A lone histidine marks this site on the Hpt domain-containing protein from Succinimonas. Hpt domains typically use such a histidine to relay phosphoryl groups.

The target: MIIDMSILRAMVRDVGIEMFPGIRDVYVQEATETIERIQKALSSGDYQTLARDIHTQKSVLGTYGAAAALEQALSLDRKCKAGVAIGEMEAEIRQFIGTLLETRDAVSGLTAEDLKEF

The starting minibinder: MTMIERLTRIVLDWAKDIAAARRYVEVTKEDVEREKRKLKKELLKVARESGEYTEEEIKEIVDALLKLFDPFIFFSNL

Co-folded model of the target and the binder:
Amino acid sequence: MIIDMSILRAMVRDVGIEMFPGIRDVYVQEATETIERIQKALSSGDYQTLARDIHTQKSVLGTYGAAAALEQALSLDRKCKAGVAIGEMEAEIRQFIGTLLETRDAVSGLTAEDLKEF
Amino acid sequence: MTMIERLTRIVLDWAKDIAAARRYVEVTKEDVEREKRKLKKELLKVARESGEYTEEEIKEIVDALLKLFDPFIFFSNL
Repeated sequence: MIIDMSILRAMVRDVGIEMFPGIRDVYVQEATETIERIQKALSSGDYQTLARDIHTQKSVLGTYGAAAALEQALSLDRKCKAGVAIGEMEAEIRQFIGTLLETRDAVSGLTAEDLKEF
Repeated sequence: MTMIERLTRIVLDWAKDIAAARRYVEVTKEDVEREKRKLKKELLKVARESGEYTEEEIKEIVDALLKLFDPFIFFSNL
């Protein structure tokens, strides 16, 4: 489940549907910046920055209903806290990047009409 | 960048800073409420500088966007 639409609809109901285009576009920008930072940190070996970015993504992903990406972020964050070397997590981090790209594209395609309830 | 986008980014960035702090220090409910009050003041300041909306519209928009802060904080604890 790339996006849990029930979470996203609840958020939009709380803030107002007219706010959604702005809220959507901020997520797209945040996701683009985060993907770039994670890719750079992974290739340059900046594992402290990588761990920090993974940890903070839980807030963003949960709020927007990005269920698949959130599950992966929670798994990665638990491993970082447990002291697992980030080099041992590279395949999982690359999978996370792919899920973030998929999520960004899905959110970018949503309109206010998609969020209306019957 | 629209005013709604600017304000939303501020909320997101504020919440991310709190999430980052929680890796190292305890963040109490009182701390969160204090930060929420500071966040509201910053959102009002930025919205007023835009000149795009009436004072009543600004208050409504700011109050609506502040509702994003609570779920951001909730998920930072997971």

The binder's first helix runs past target Glu30 and Glu33 toward that histidine, His55, while its third helix lies against target Val15, Met19 and the stretch from Ser59 to Tyr64. All structures and binding effects here come from computation rather than measurement. Each trial edits the reference, the best binder so far.

## Trial 1: Ala64Asp

After Ala64Asp, the binder is predicted to hold the target far more loosely than the reference does. The alanine, in helix 3, rests on target Val15, whereas the variant finds no reliable placement. Burying a carboxylate against this nonpolar surface is probably costly.

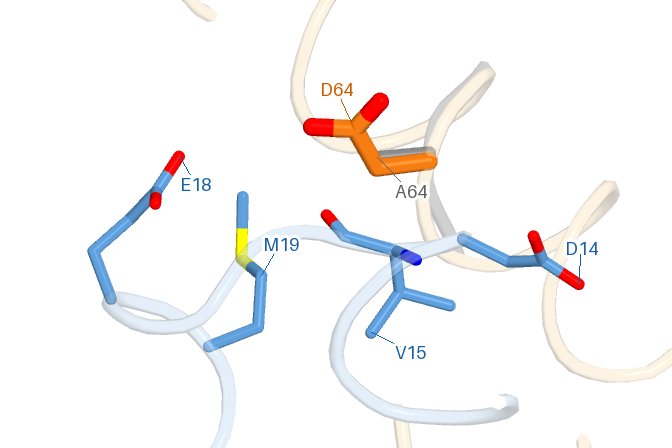
Ala64Asp overlaid on the earlier pose near target Val15 and Met19, with the old side chain gray, the new one orange and target residues blue. Only one of the repeated predictions is pictured each time, with dashes for its possible hydrogen bonds; some don't hold up in repeat predictions, and the text doesn't count them.

## Trial 2: Phe75Tyr

The Phe75Tyr variant is a stronger predicted binder than the reference. Both rings, in helix 3, cover target Ser59, Gly62, Thr63 and Leu70. The added hydroxyl may suit this partly polar patch, though the contacts do not explain the gain. This variant becomes the reference.

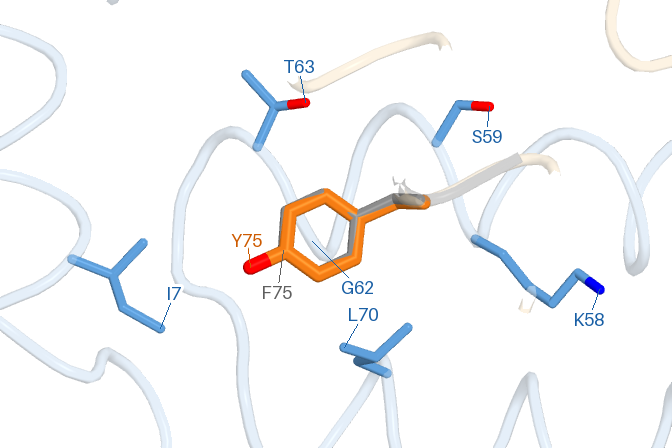
Phe75Tyr beside target Ser59, Gly62, Thr63 and Leu70.

## Trial 3: Ala20Tyr

If we introduce Ala20Tyr, the prediction is looser binding. Either residue, in helix 1, touches target Arg52, but binder Arg23 now loses its own contact there. The ring may crowd a neighbor without gaining a partner.

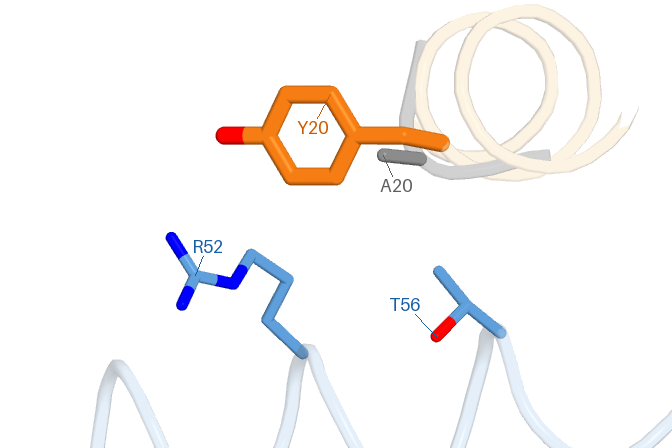
Ala20Tyr with target Arg52 and Thr56.

## Trial 4: Ala19Tyr

One would expect Ala19Tyr to bind much more weakly than the reference. The backbone hydrogen bond from helix 1 to target His55 survives, but the alanine's packing against target Thr56 disappears, and binder Arg23 leaves target Arg52. There seems to be too little room for a ring.

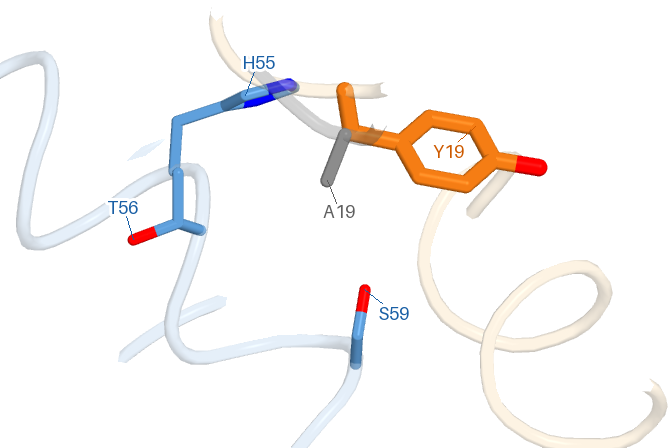
Ala19Tyr near target His55, Thr56 and Ser59.

## Trial 5: Arg9Gln

After Arg9Gln, the binder's modelled grip is looser than the reference's. The arginine, in helix 1, forms salt bridges with target Glu30 and Glu33; glutamine merely grazes target Val26 and Gln29. A shorter, neutral side chain apparently cannot replace that pairing.

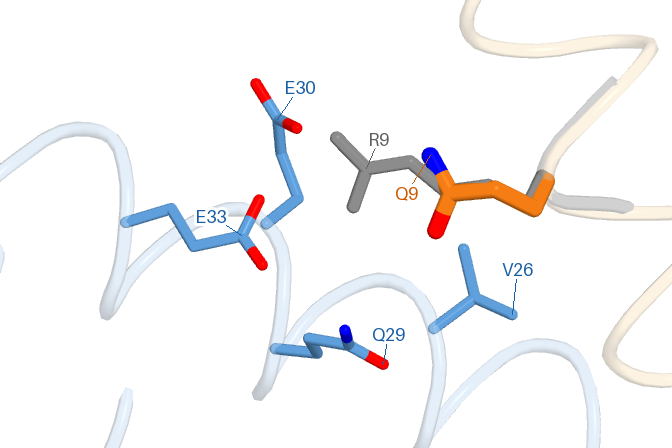
Arg9Gln among target Val26, Gln29, Glu30 and Glu33.

## Trial 6: Leu78Phe

The Leu78Phe variant is predicted to be a weaker binder than the reference. The terminal leucine, in a loop, only brushes target Lys58 and Leu74, while phenylalanine settles against target Gly62. The contacts leave the decline unexplained.

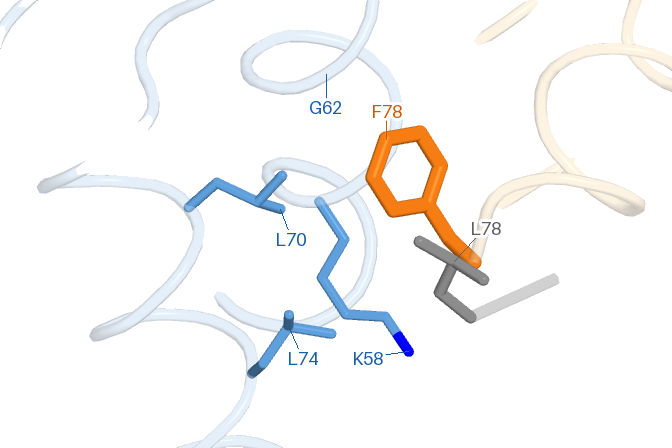
Leu78Phe with target Lys58, Gly62 and Leu74.

## Trial 7: Leu65Gln

If we introduce Leu65Gln, we see far looser binding in the model. The leucine, in helix 3, nestles against target Met19 and Ile23; with glutamine, no dependable pose emerges. These greasy residues offer an amide no side-chain hydrogen bonds of any strength, which may be why.

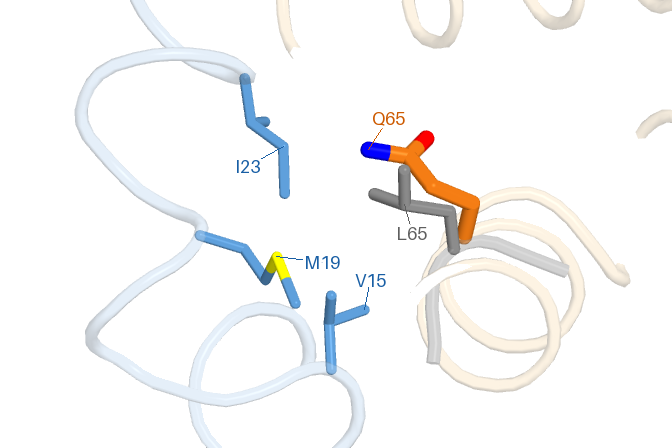
Leu65Gln overlaid on the earlier pose, near target Met19 and Ile23.

## Trial 8: Arg9Lys

One would expect Arg9Lys to bind far more weakly than the reference. Lysine keeps the salt bridge to target Glu30 but misses Glu33, and binder Leu12 and Lys16 lose packing nearby. Charge alone seems insufficient, and arginine's longer reach and broad guanidinium group may matter. The contacts do not explain why lysine fares worse than glutamine.

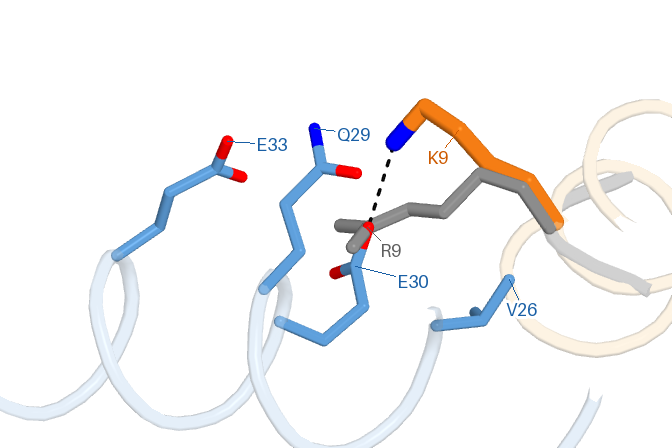
Arg9Lys facing target Glu30 and Glu33.

## Trial 9: Phe72Leu

After Phe72Leu, the binder is predicted to hold on more tightly than the reference does. Leucine, in helix 3, gives up the ring's contact with target Tyr64 but keeps Ser59, Val60 and Thr63, and its backbone now hydrogen-bonds to Ser59 as well as Thr63. Binder Ala64 also reaches target Met19, so the smaller side chain may let the helix seat better. The edit joins Tyr75 in the new reference.

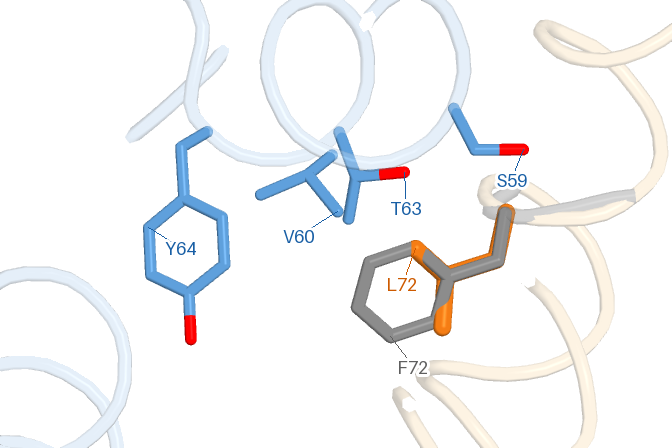
Phe72Leu against target Ser59, Val60, Thr63 and Tyr64.

## Trial 10: Pro71Tyr

The Pro71Tyr variant is about level with the reference in predicted binding. Proline, in helix 3, touches target Thr63; tyrosine adds packing on target Met11 and Asp14, a hydrogen bond to Asp14 and a backbone bond to Thr63. Binder Leu68, Leu72 and Tyr75 all shed contacts, perhaps cancelling the gain. Proline stays.

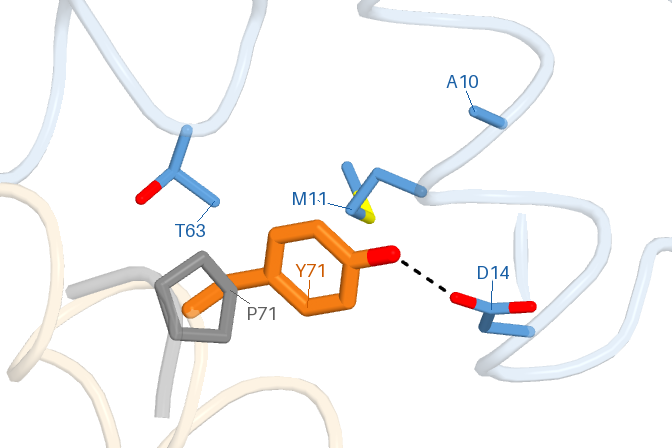
Pro71Tyr with target Met11, Asp14 and Thr63.

## Trial 11: Arg9Gly

If we introduce Arg9Gly, computed binding falls sharply, and the binder cannot be placed with confidence. Glycine has no side chain to pair with target Glu30 and Glu33, and its flexibility may also unsettle helix 1.

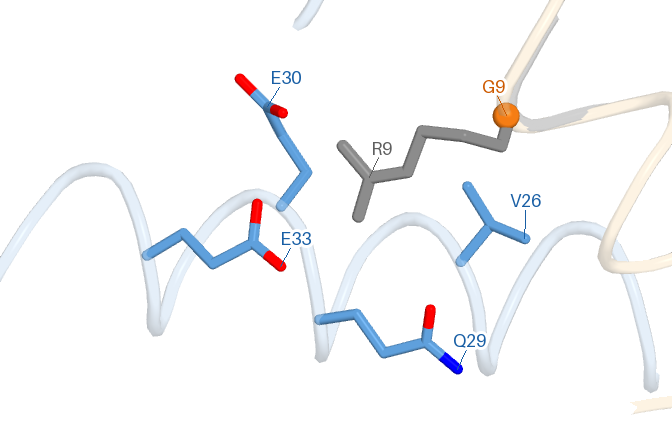
Arg9Gly overlaid on the earlier pose, near target Glu30 and Glu33.

## Trial 12: Leu78Glu

One would expect Leu78Glu to bind much more weakly than the reference. Where leucine makes only glancing contact, glutamate forms a salt bridge with target Lys58 but also approaches target Asp77. That repulsion, and the loss of binder Ala19's backbone bond to target His55, may outweigh the new pairing.

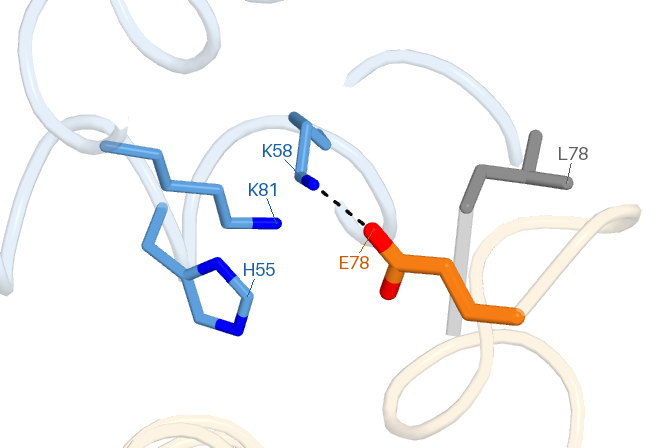
Leu78Glu near target His55, Lys58 and Lys81, with the old binder overlaid on the new pose.

## Trial 13: Tyr75Phe

After Tyr75Phe, the binder is predicted to hold the target far more loosely than the reference does. The ring keeps target Ser59, Gly62 and Leu70 but loses Thr63, and binder Glu5, Ala19 and Ala64 lose packing too. This reversal of trial 2, now with Leu72 present, again suggests that the hydroxyl matters.

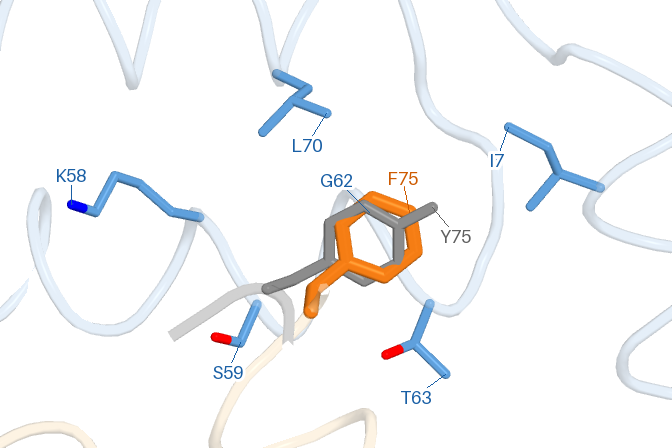
Tyr75Phe beside target Ser59, Gly62, Thr63 and Leu70.

## Trial 14: Arg23Leu

The Arg23Leu variant is much the same as the reference in modelled binding. Leucine, in helix 1, keeps the arginine's packing on target Arg52 and His55 and drops Ala51. The arginine makes no salt bridge here, so its hydrocarbon stem may be what counts. It is retained.

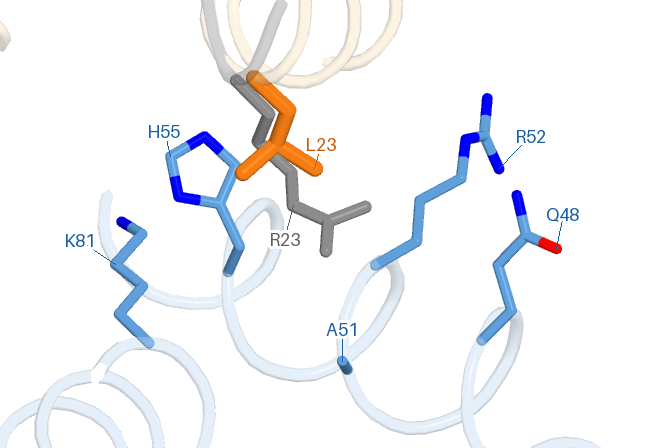
Arg23Leu with target Ala51, Arg52 and His55.

## Trial 15: Arg9Glu

If we introduce Arg9Glu, the prediction is much looser binding. The salt bridges to target Glu30 and Glu33 give way to a hydrogen bond with target Gln29, and the binder shifts position. The acidic patch probably repels the new carboxylate.

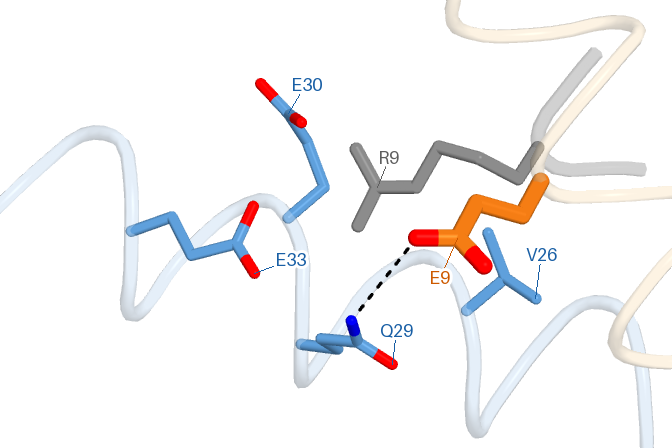
Arg9Glu near target Gln29, Glu30 and Glu33.

## Trial 16: Leu12Val

One would expect Leu12Val to bind far more weakly than the reference. Leucine, in helix 1, lightly touches target Val26 and Tyr64; valine skims Val26 and Val60, and binder Glu5 loses target Val26. Such small changes hardly explain so large a drop, though valine's branching near the backbone suits helices less well.

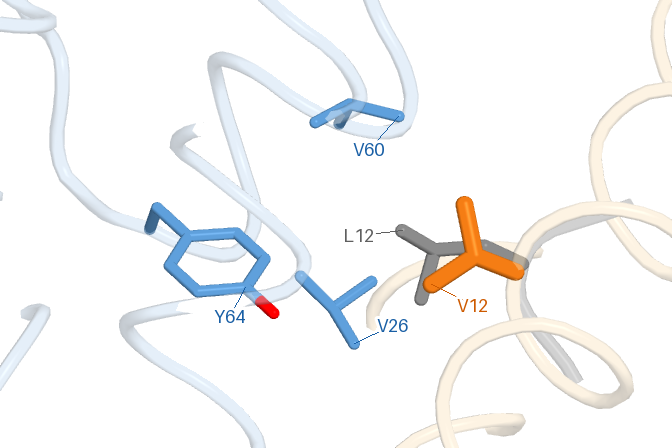
Leu12Val with target Val26, Val60 and Tyr64.

## Trial 17: Tyr75Thr

After Tyr75Thr, the binder's predicted hold is far looser than the reference's. Threonine reaches only target Ser59, leaving Gly62, Thr63 and Leu70 behind. A hydroxyl on a short side chain is apparently no substitute for one carried on a ring.

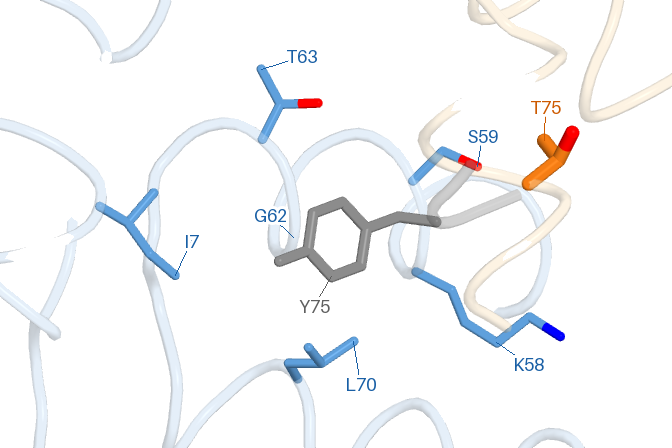
Tyr75Thr beside target Ser59, Gly62, Thr63 and Leu70.

## Trial 18: Lys16Gln

The Lys16Gln variant is a much weaker predicted binder than the reference. Lysine, in helix 1, lies along target Glu30, Thr56 and Val60 and forms a salt bridge with Glu30. Glutamine reduces this to a hydrogen bond and loses Thr56. Relieving the like-charge approach to target Arg37 seemingly does not compensate.

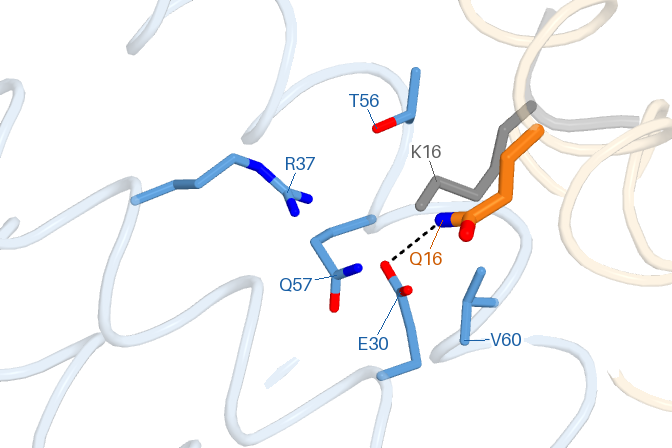
Lys16Gln among target Glu30, Arg37, Thr56 and Val60.

## What the target wants

The best design is Phe72Leu/Phe75Tyr, predicted to bind far better than the start, with a confidently modelled interface.

Its sequence: MTMIERLTRIVLDWAKDIAAARRYVEVTKEDVEREKRKLKKELLKVARESGEYTEEEIKEIVDALLKLFDPLIFYSNL

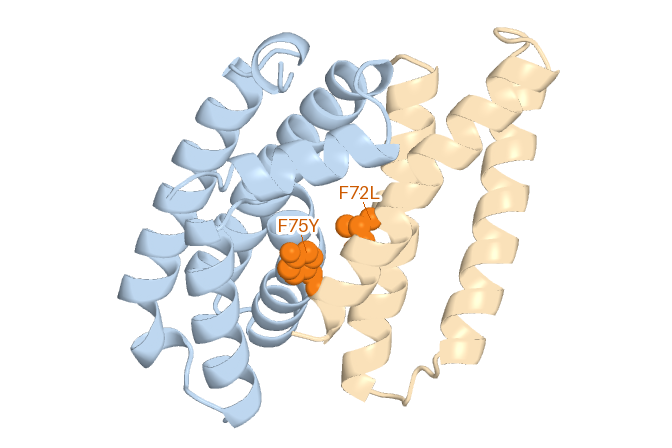
The whole final complex, target pale blue and binder pale orange, with the Phe72Leu/Phe75Tyr side chains as orange spheres.

On the binder's first helix, the predictions favor Arg9 to span target Glu30 and Glu33, and Lys16 to pair with Glu30. They prefer leucine to valine at binder position 12, and small residues at 19 and 20, beside target His55, Thr56 and Arg52.

On the third helix, they favor nonpolar Ala64 and Leu65 against target Val15 and Met19. Over the target surface from Ser59 to Thr63, they prefer leucine to phenylalanine at binder position 72, and tyrosine, with both ring and hydroxyl, at 75. Binder position 23 tolerates leucine, and 71 tolerates tyrosine.

The predictions argue against polar side chains on the nonpolar patch, bulky rings near the histidine, and any of the tested replacements for Arg9 or Lys16. They also disfavor phenylalanine or glutamate at the binder's terminus, even though each makes a new contact.